The target is a helix-turn-helix transcriptional regulator from Microbacteriaceae: MMNQTSTKGHMMDDLLTIDEVCATFGFNRQRLAKMRWLGGDATPPFLKLSRTDIRYARADVLAWLDSRRMTSTVAAA

The starting binder is a nanobody, numbered sequentially along its chain: QVQLQESGGGLVQAGGSLRLSCAASGNIFSINTMGWYRQAPGKEREFVAAILRSGSTYYADSVKGRFTISRDNAKNTVYLQMNSLKPEDTAVYYCASNGFKYWGQGTQVTVSS

Predicted complex (target, then binder):
Amino acid sequence: MMNQTSTKGHMMDDLLTIDEVCATFGFNRQRLAKMRWLGGDATPPFLKLSRTDIRYARADVLAWLDSRRMTSTVAAA
Amino acid sequence: QVQLQESGGGLVQAGGSLRLSCAASGNIFSINTMGWYRQAPGKEREFVAAILRSGSTYYADSVKGRFTISRDNAKNTVYLQMNSLKPEDTAVYYCASNGFKYWGQGTQVTVSS
Repeated sequence: MMNQTSTKGHMMDDLLTIDEVCATFGFNRQRLAKMRWLGGDATPPFLKLSRTDIRYARADVLAWLDSRRMTSTVAAA
Repeated sequence: QVQLQESGGGLVQAGGSLRLSCAASGNIFSINTMGWYRQAPGKEREFVAAILRSGSTYYADSVKGRFTISRDNAKNTVYLQMNSLKPEDTAVYYCASNGFKYWGQGTQVTVSS
């Protein structure tokens, strides 16, 4: 059963590519990469499916964005 | 900082089952995504399964239908139930959090024919 191709209707569980996260949430691709390099609370949680395949869950990105609003602006270095 | 400790590996006959556990400690509030990766001798480490904060699960095609990942948030523990094991599943299995940021030490799984 190919569950990954059938997750289209489960927006909260969708895995997004880096480009999809950028398009959906307005991130700059290079900034997002720096955030992943910093790690911890500096980045939305992400999955590394392979050396070259990084995905984000929509729900985790939304939750991360909400947590940043509650803690006000985080200064970028 | 997060520490991950795997357990449950061992030697098993083909067709058998094992259950791996990964206990997380330390700053567990930074843990959002947990997963299992494996590395066979002479091969690159490869993705096996992940469980997201939402509870959604993802599996490599080679283990779908045979492996099940789950988590117990009260115990800060993630499990990998491995059924219908094949010799090709022989590897060191690593628990990881937040992609590759936090890793366990690995647990050996050996499936004999």

The site centres on the target's P45 to L49 stretch, a loop running into a strand, and an acidic loop around D13. Initially, binder G99 pairs backbones with target F46, and binder T33, A50 and L52 rest against target L47. CDR2 hydrogen-bonds to target D13, while framework E44 forms a salt bridge with target R51. All structures and outcomes here are computed, and none comes from an assay.

## Trial 1: N98V

Given N98V, the binder is predicted to bind about as well as before, so the starting design remains the current lead. In CDR3, N98 only grazes target F46, whereas valine sits against target L47. Binder N32 also gains a hydrogen bond to target D60, but the added contacts bring no clear benefit.

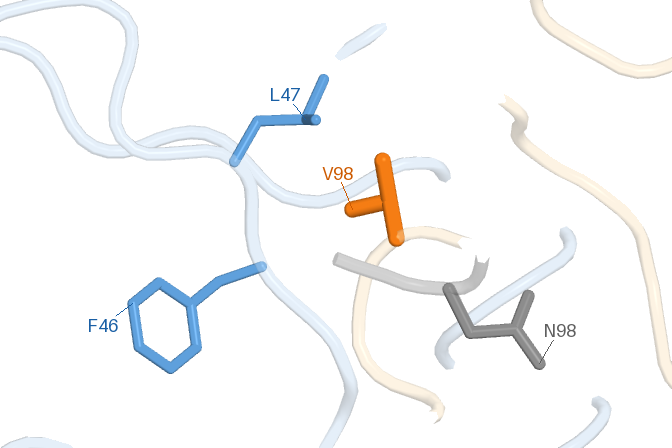
N98V by target F46 and L47, with the old binder laid onto the new pose (old side chain gray, new orange, target blue). In every panel, a dashed line is a polar contact in that particular model; the discussion ignores those that don't recur across predictions.

## Trial 2: N32T, S54R, N98L

Bottom line on N32T, S54R and N98L: improved predicted binding, making this the current lead. R54 lies against target M11 and D13, and as the pose shifts, the backbones of binder residues 54 to 56 hydrogen-bond to D13. T32 and L98 make only glancing contact. A better CDR2 fit around the aspartate is plausible, though no swap is isolated.

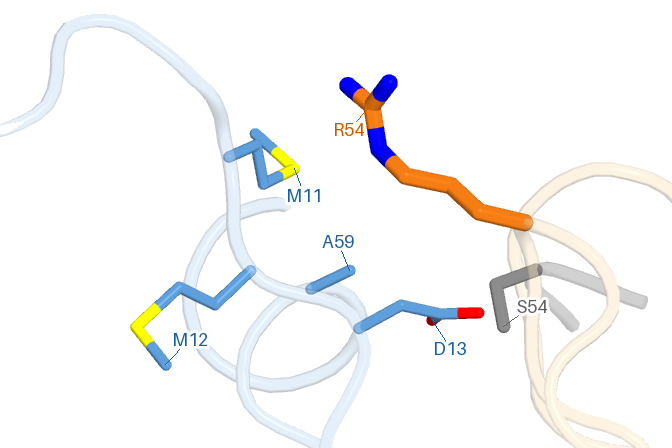
S54R with target M11, M12, D13 and A59.

## Trial 3: K101R

The binder with K101R is expected to bind about as avidly as the current lead, which stays. K101 in CDR3 has no steady partner, while arginine reaches target G40 and forms a salt bridge with D41. The cost of shedding water may cancel that attraction.

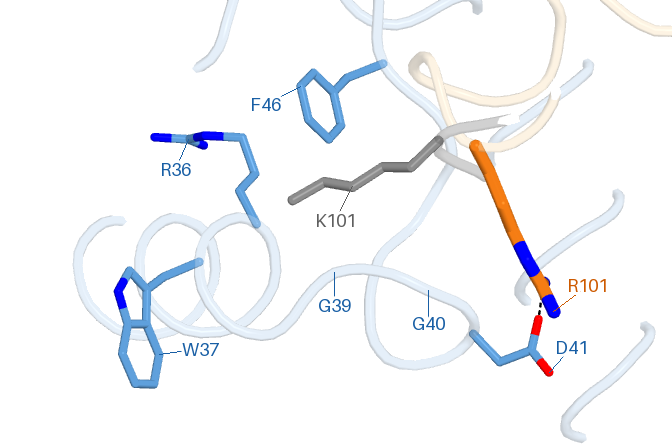
K101R near target G39, G40 and D41.

## Trial 4: L52F, R54K, S56D

Together, L52F, R54K and S56D seem to hurt predicted binding badly. All three original CDR2 residues touch target D13, and the variant has no reliable pose. Placing D56 beside that aspartate may cause repulsion, and phenylalanine may crowd leucine's space.

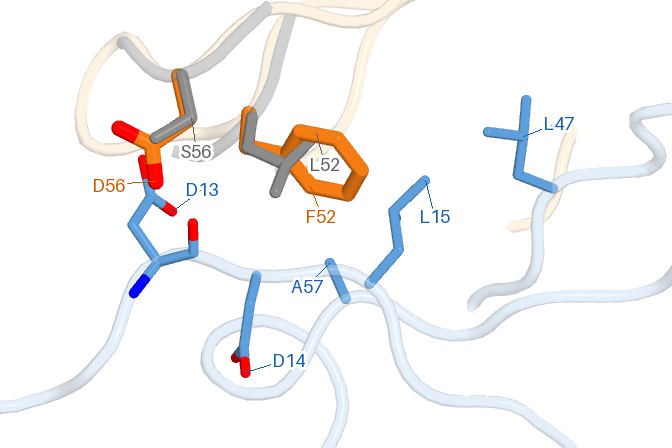
L52F and S56D on the earlier pose, near target D13, D14 and L15.

## Trial 5: T32N, L52I, R54S, F100P

If the binder gets T32N, L52I, R54S and F100P, it is predicted to bind worse. In the current lead, L52 and R54 lean on the target's D13 loop, while T32 and F100 make little or no contact. The new pose is uncertain, so altered CDR2 packing and proline's constraint on CDR3 are only suspects.

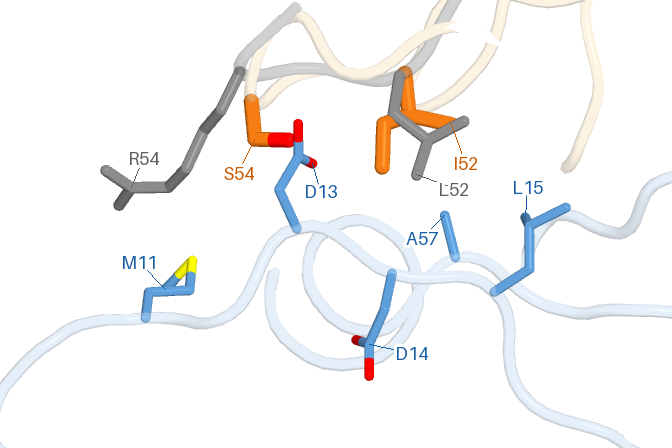
L52I and R54S on the earlier pose, near target M11, D13 and L15.

## Trial 6: T33A, Y58G, G99D

The prediction for T33A, Y58G and G99D is much poorer binding. Alanine cannot keep T33's side-chain hydrogen bond to target D60, and glycine removes the ring that covers target L15. Aspartate adds charge where G99 pairs with target F46. Without a dependable pose, any of these could be responsible.

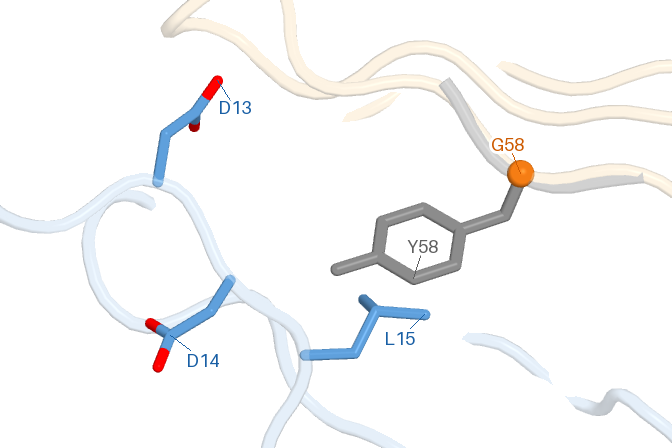
Y58G on the earlier pose, beside target D13, D14 and L15.

## Trial 7: R54V

With R54V alone, the binder is expected to bind less avidly than the current lead. Arginine rests on target M11 and D13, and the valine variant cannot be placed confidently. Length or positive charge probably helps beside the acidic loop, at least in this sequence background.

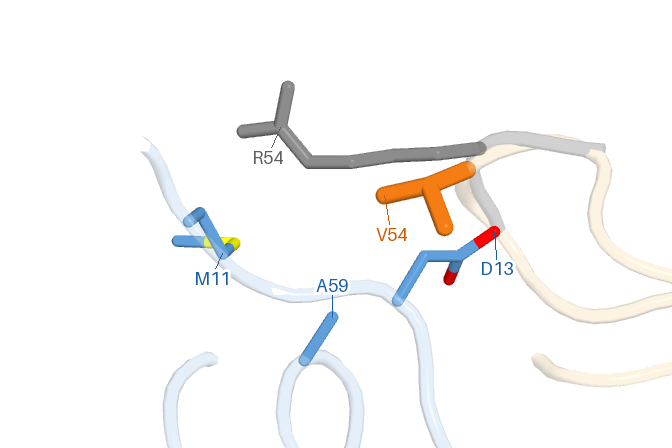
R54V on the earlier pose, with target M11, D13 and A59.

## Trial 8: T32K, L52N, K101M

T32K, L52N and K101M look very damaging to modelled binding. Of the residues replaced, only L52 has substantial contacts, with target D13, D14, L15 and A57. Making it polar is a reasonable suspect, but no trustworthy pose emerges to check that.

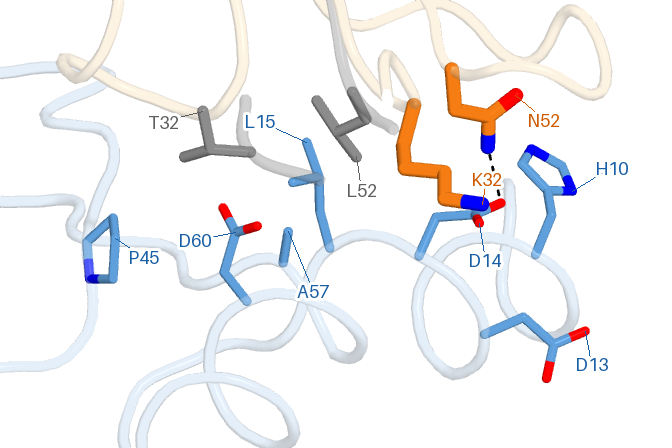
L52N and T32K with target D13, L15, A57 and D60.

## Trial 9: T33Y, R54N, F100R

Give the binder T33Y, R54N and F100R, and it is predicted to bind worse. Tyrosine may be too large where T33 hydrogen-bonds to target D60, and asparagine lacks R54's reach toward target M11. F100 has no steady contact to lose. The variant's own contacts are unresolved.

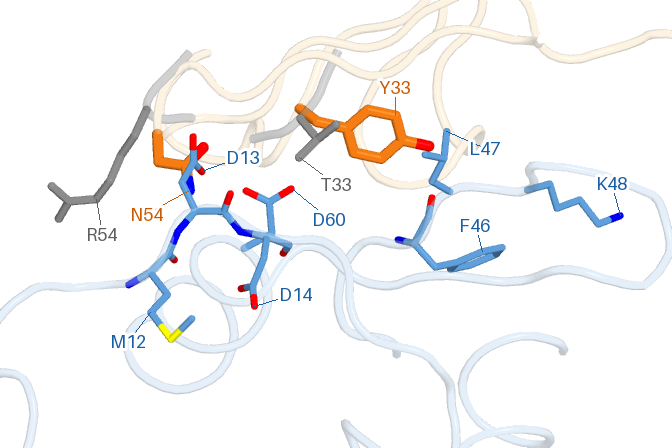
R54N and T33Y on the earlier pose, near target D13, L47 and D60.

## Trial 10: R54V, S56K, L98N, F100M

Bottom line on R54V, S56K, L98N and F100M: better predicted binding, and all four carry forward into the current lead. Unlike F100, M100 lies along target F46, L47 and K48, and it takes over G99's backbone pairing with F46. N98 meets target P45, and V54 still touches target D13. K56 gives up serine's hydrogen bonds to D13, and binder Y37 and G55 lose theirs to the target too.

Flexible methionine may fit the strand better than a rigid ring. Since R54V alone is unfavourable, its companions apparently compensate, though their shares are unknown.

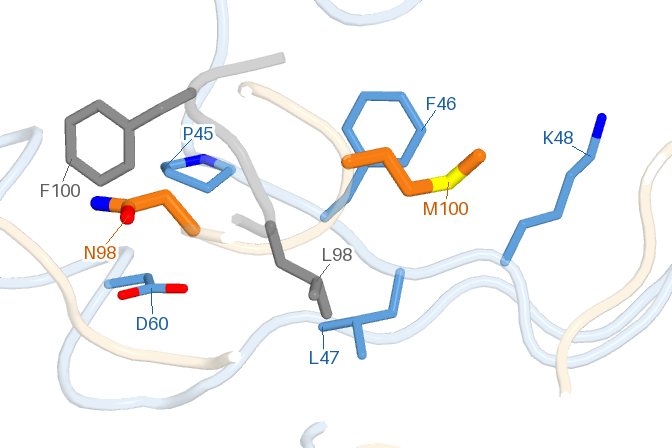
F100M and L98N by target P45 to K48, with the old binder laid onto the new pose.

## Trial 11: G99D

The G99D binder is expected to bind far less avidly than the current lead. Glycine sits lightly against target P45, F46, L47 and D60, and the variant finds no convincing pose. Aspartate may crowd this spot, repel D60 or restrict the CDR3 backbone next to M100.

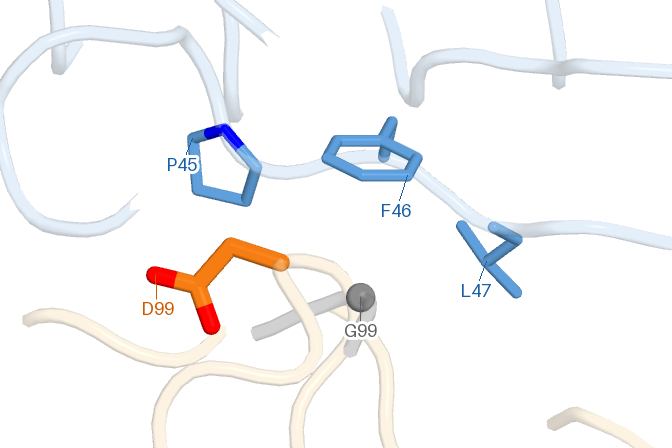
G99D on the earlier pose, beside target P45, F46 and L47.

## Trial 12: T33N, L52F, V54T, Y58F

T33N, L52F, V54T and Y58F appear to weaken predicted binding sharply. Y58F removes the hydroxyl that bonds to target L15's backbone, while L52F and V54T alter side chains resting on target D13. T33 makes only light contact beforehand. The new pose is too uncertain to separate these effects.

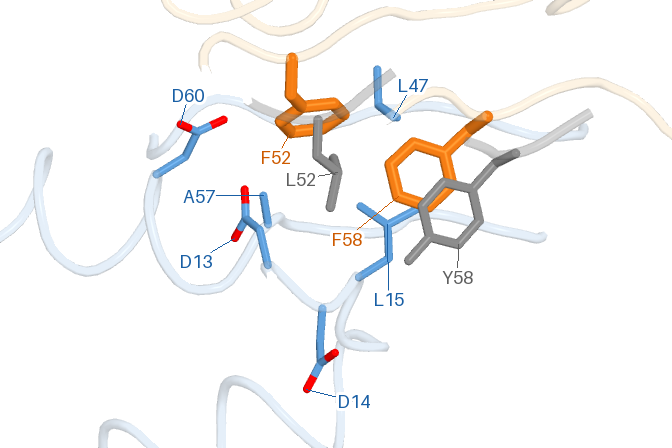
L52F and Y58F with target D13, D14, L15 and L47.

## Trial 13: L52R

If the binder is given L52R, it is predicted to bind worse. Leucine nestles against target D13, D14 and L15, and arginine adds salt bridges to both aspartates. But the pose shifts, costing binder V54 its packing on target D13, N98 its packing on target P45, and Y58 its hydrogen bond to target L15. Matching charge apparently does not repay the disturbed fit.

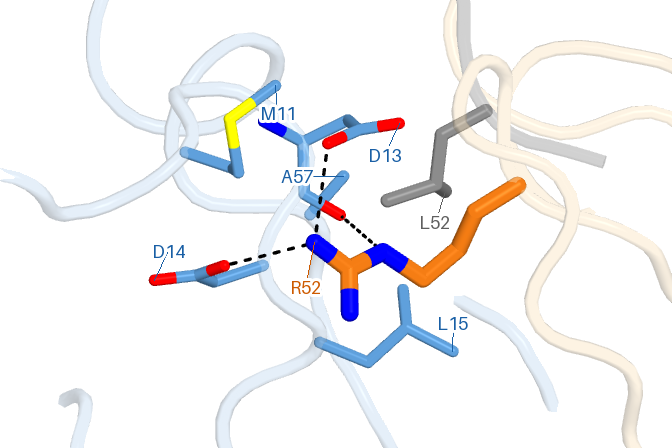
L52R with target D13, D14 and L15.

## Trial 14: T32N

The verdict on T32N: greatly improved predicted binding, so it becomes the current lead. In CDR1, T32 touches and hydrogen-bonds to target D60. Asparagine keeps both contacts and adds a hydrogen bond to target D13, while binder T33 settles onto target L47.

The longer amide side chain seems to bridge two acidic parts of the site. Context probably matters, since the starting design also has N32 but lacks this bridge.

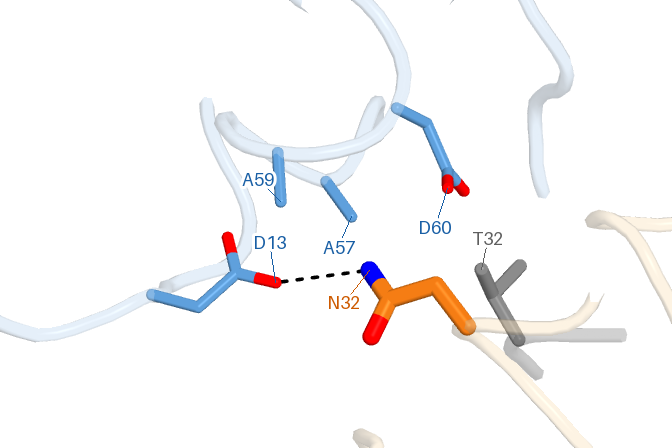
T32N with target D13, A57, A59 and D60.

## Trial 15: N32Y, Y58F, G99I

With N32Y, Y58F and G99I, the binder is expected to bind much less avidly than the current lead. Y32 touches target P45 and D60 but loses the bridging hydrogen bonds. F58 stays on target L15 without tyrosine's bonds to Q4 and L15. I99 presses on target P45 and F46, and in the shifted pose M100 loses its backbone pairing. Extra packing seems a poor substitute for these hydrogen bonds.

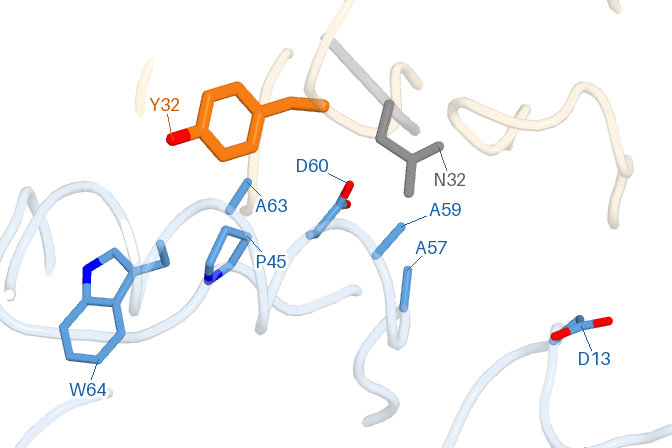
N32Y with target D13, P45 and D60.

## Trial 16: N32G, Y59R, G99F

N32G, Y59R and G99F seem to hurt computed binding severely. Glycine removes the bridge between target D13 and D60, and R59 loses tyrosine's faint contact with target M2. F99 lies on target P45 and F46, the pose moves, and M100 again loses its backbone pairing. The repetition suggests that bulk at binder position 99 displaces its neighbour.

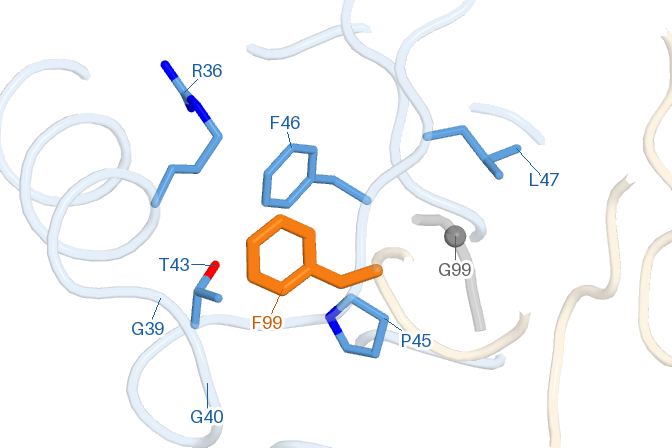
G99F near target P45, F46 and L47.

## Trial 17: T33M, K56S, Y58K, N98L

Given T33M, K56S, Y58K and N98L, the binder is predicted to bind far worse. M33 extends threonine's contact with target L47 to P45, F46 and A57. K58 loses tyrosine's hydrogen bonds and sits near the like-charged target R55, while S56 and L98 only brush the surface. The pose shifts, and binder N32, L52 and V54 lose contacts with target D13, which may explain much of the drop.

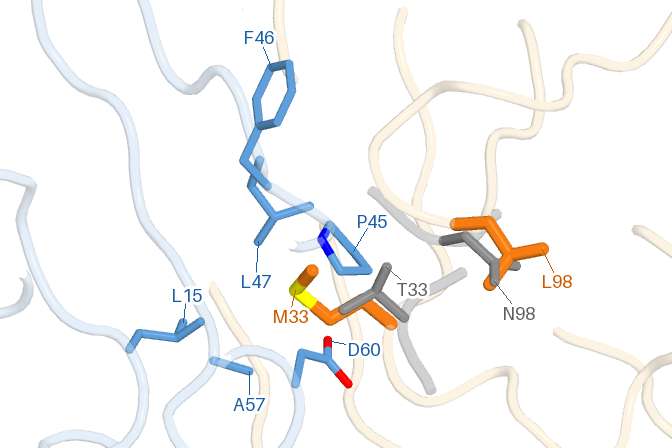
T33M and N98L with target P45, F46, L47 and A57.

## What the target wants

The best design comes from trial 14 and is predicted to bind far better than the start, with a confidently modelled interface: QVQLQESGGGLVQAGGSLRLSCAASGNIFSINTMGWYRQAPGKEREFVAAILRVGKTYYADSVKGRFTISRDNAKNTVYLQMNSLKPEDTAVYYCASNGMKYWGQGTQVTVSS

Its net swaps are S54V, S56K and F100M, because positions 32 and 98 both return to asparagine.

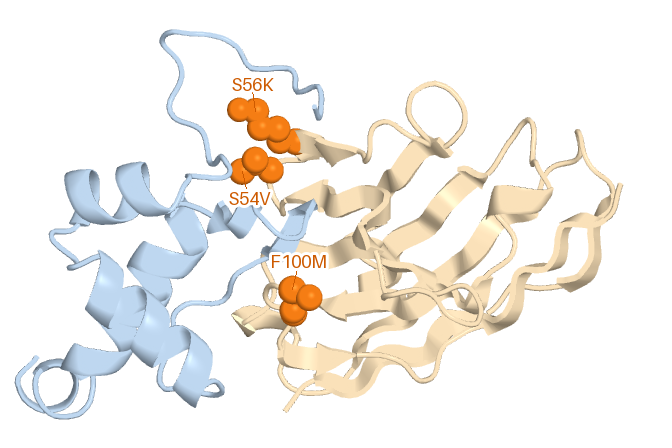
The final complex, target pale blue and binder pale orange, with side chains that differ from the start as orange spheres.

The predictions favor a binder that holds the acidic loop and the strand together. Asparagine at 32, linking target D13 and D60, has the clearest single-swap support. CDR2 does best with leucine at 52 against target D13 and D14, and tyrosine at 58 offering both ring and hydroxyl to target Q4 and L15. Valine at 54 succeeds only alongside other swaps.

Along the strand, the favored arrangement is a compact T33 on target L47, glycine at 99, and methionine at 100 pairing backbones with target F46. Around this core, binder F47 covers target M2 and L49, and binder E44 and K101 form salt bridges with target R51 and D41, respectively.

Avoid aspartate at 99 and arginine at 52, each predicted to be unfavourable alone. Combined swaps also argue, less directly, against bulk at 32, 33 or 99, other replacements for L52, and removing Y58's hydroxyl. In these models, a new contact rarely pays if it comes at the expense of the D13 to D60 bridge or the backbone pairing with target F46.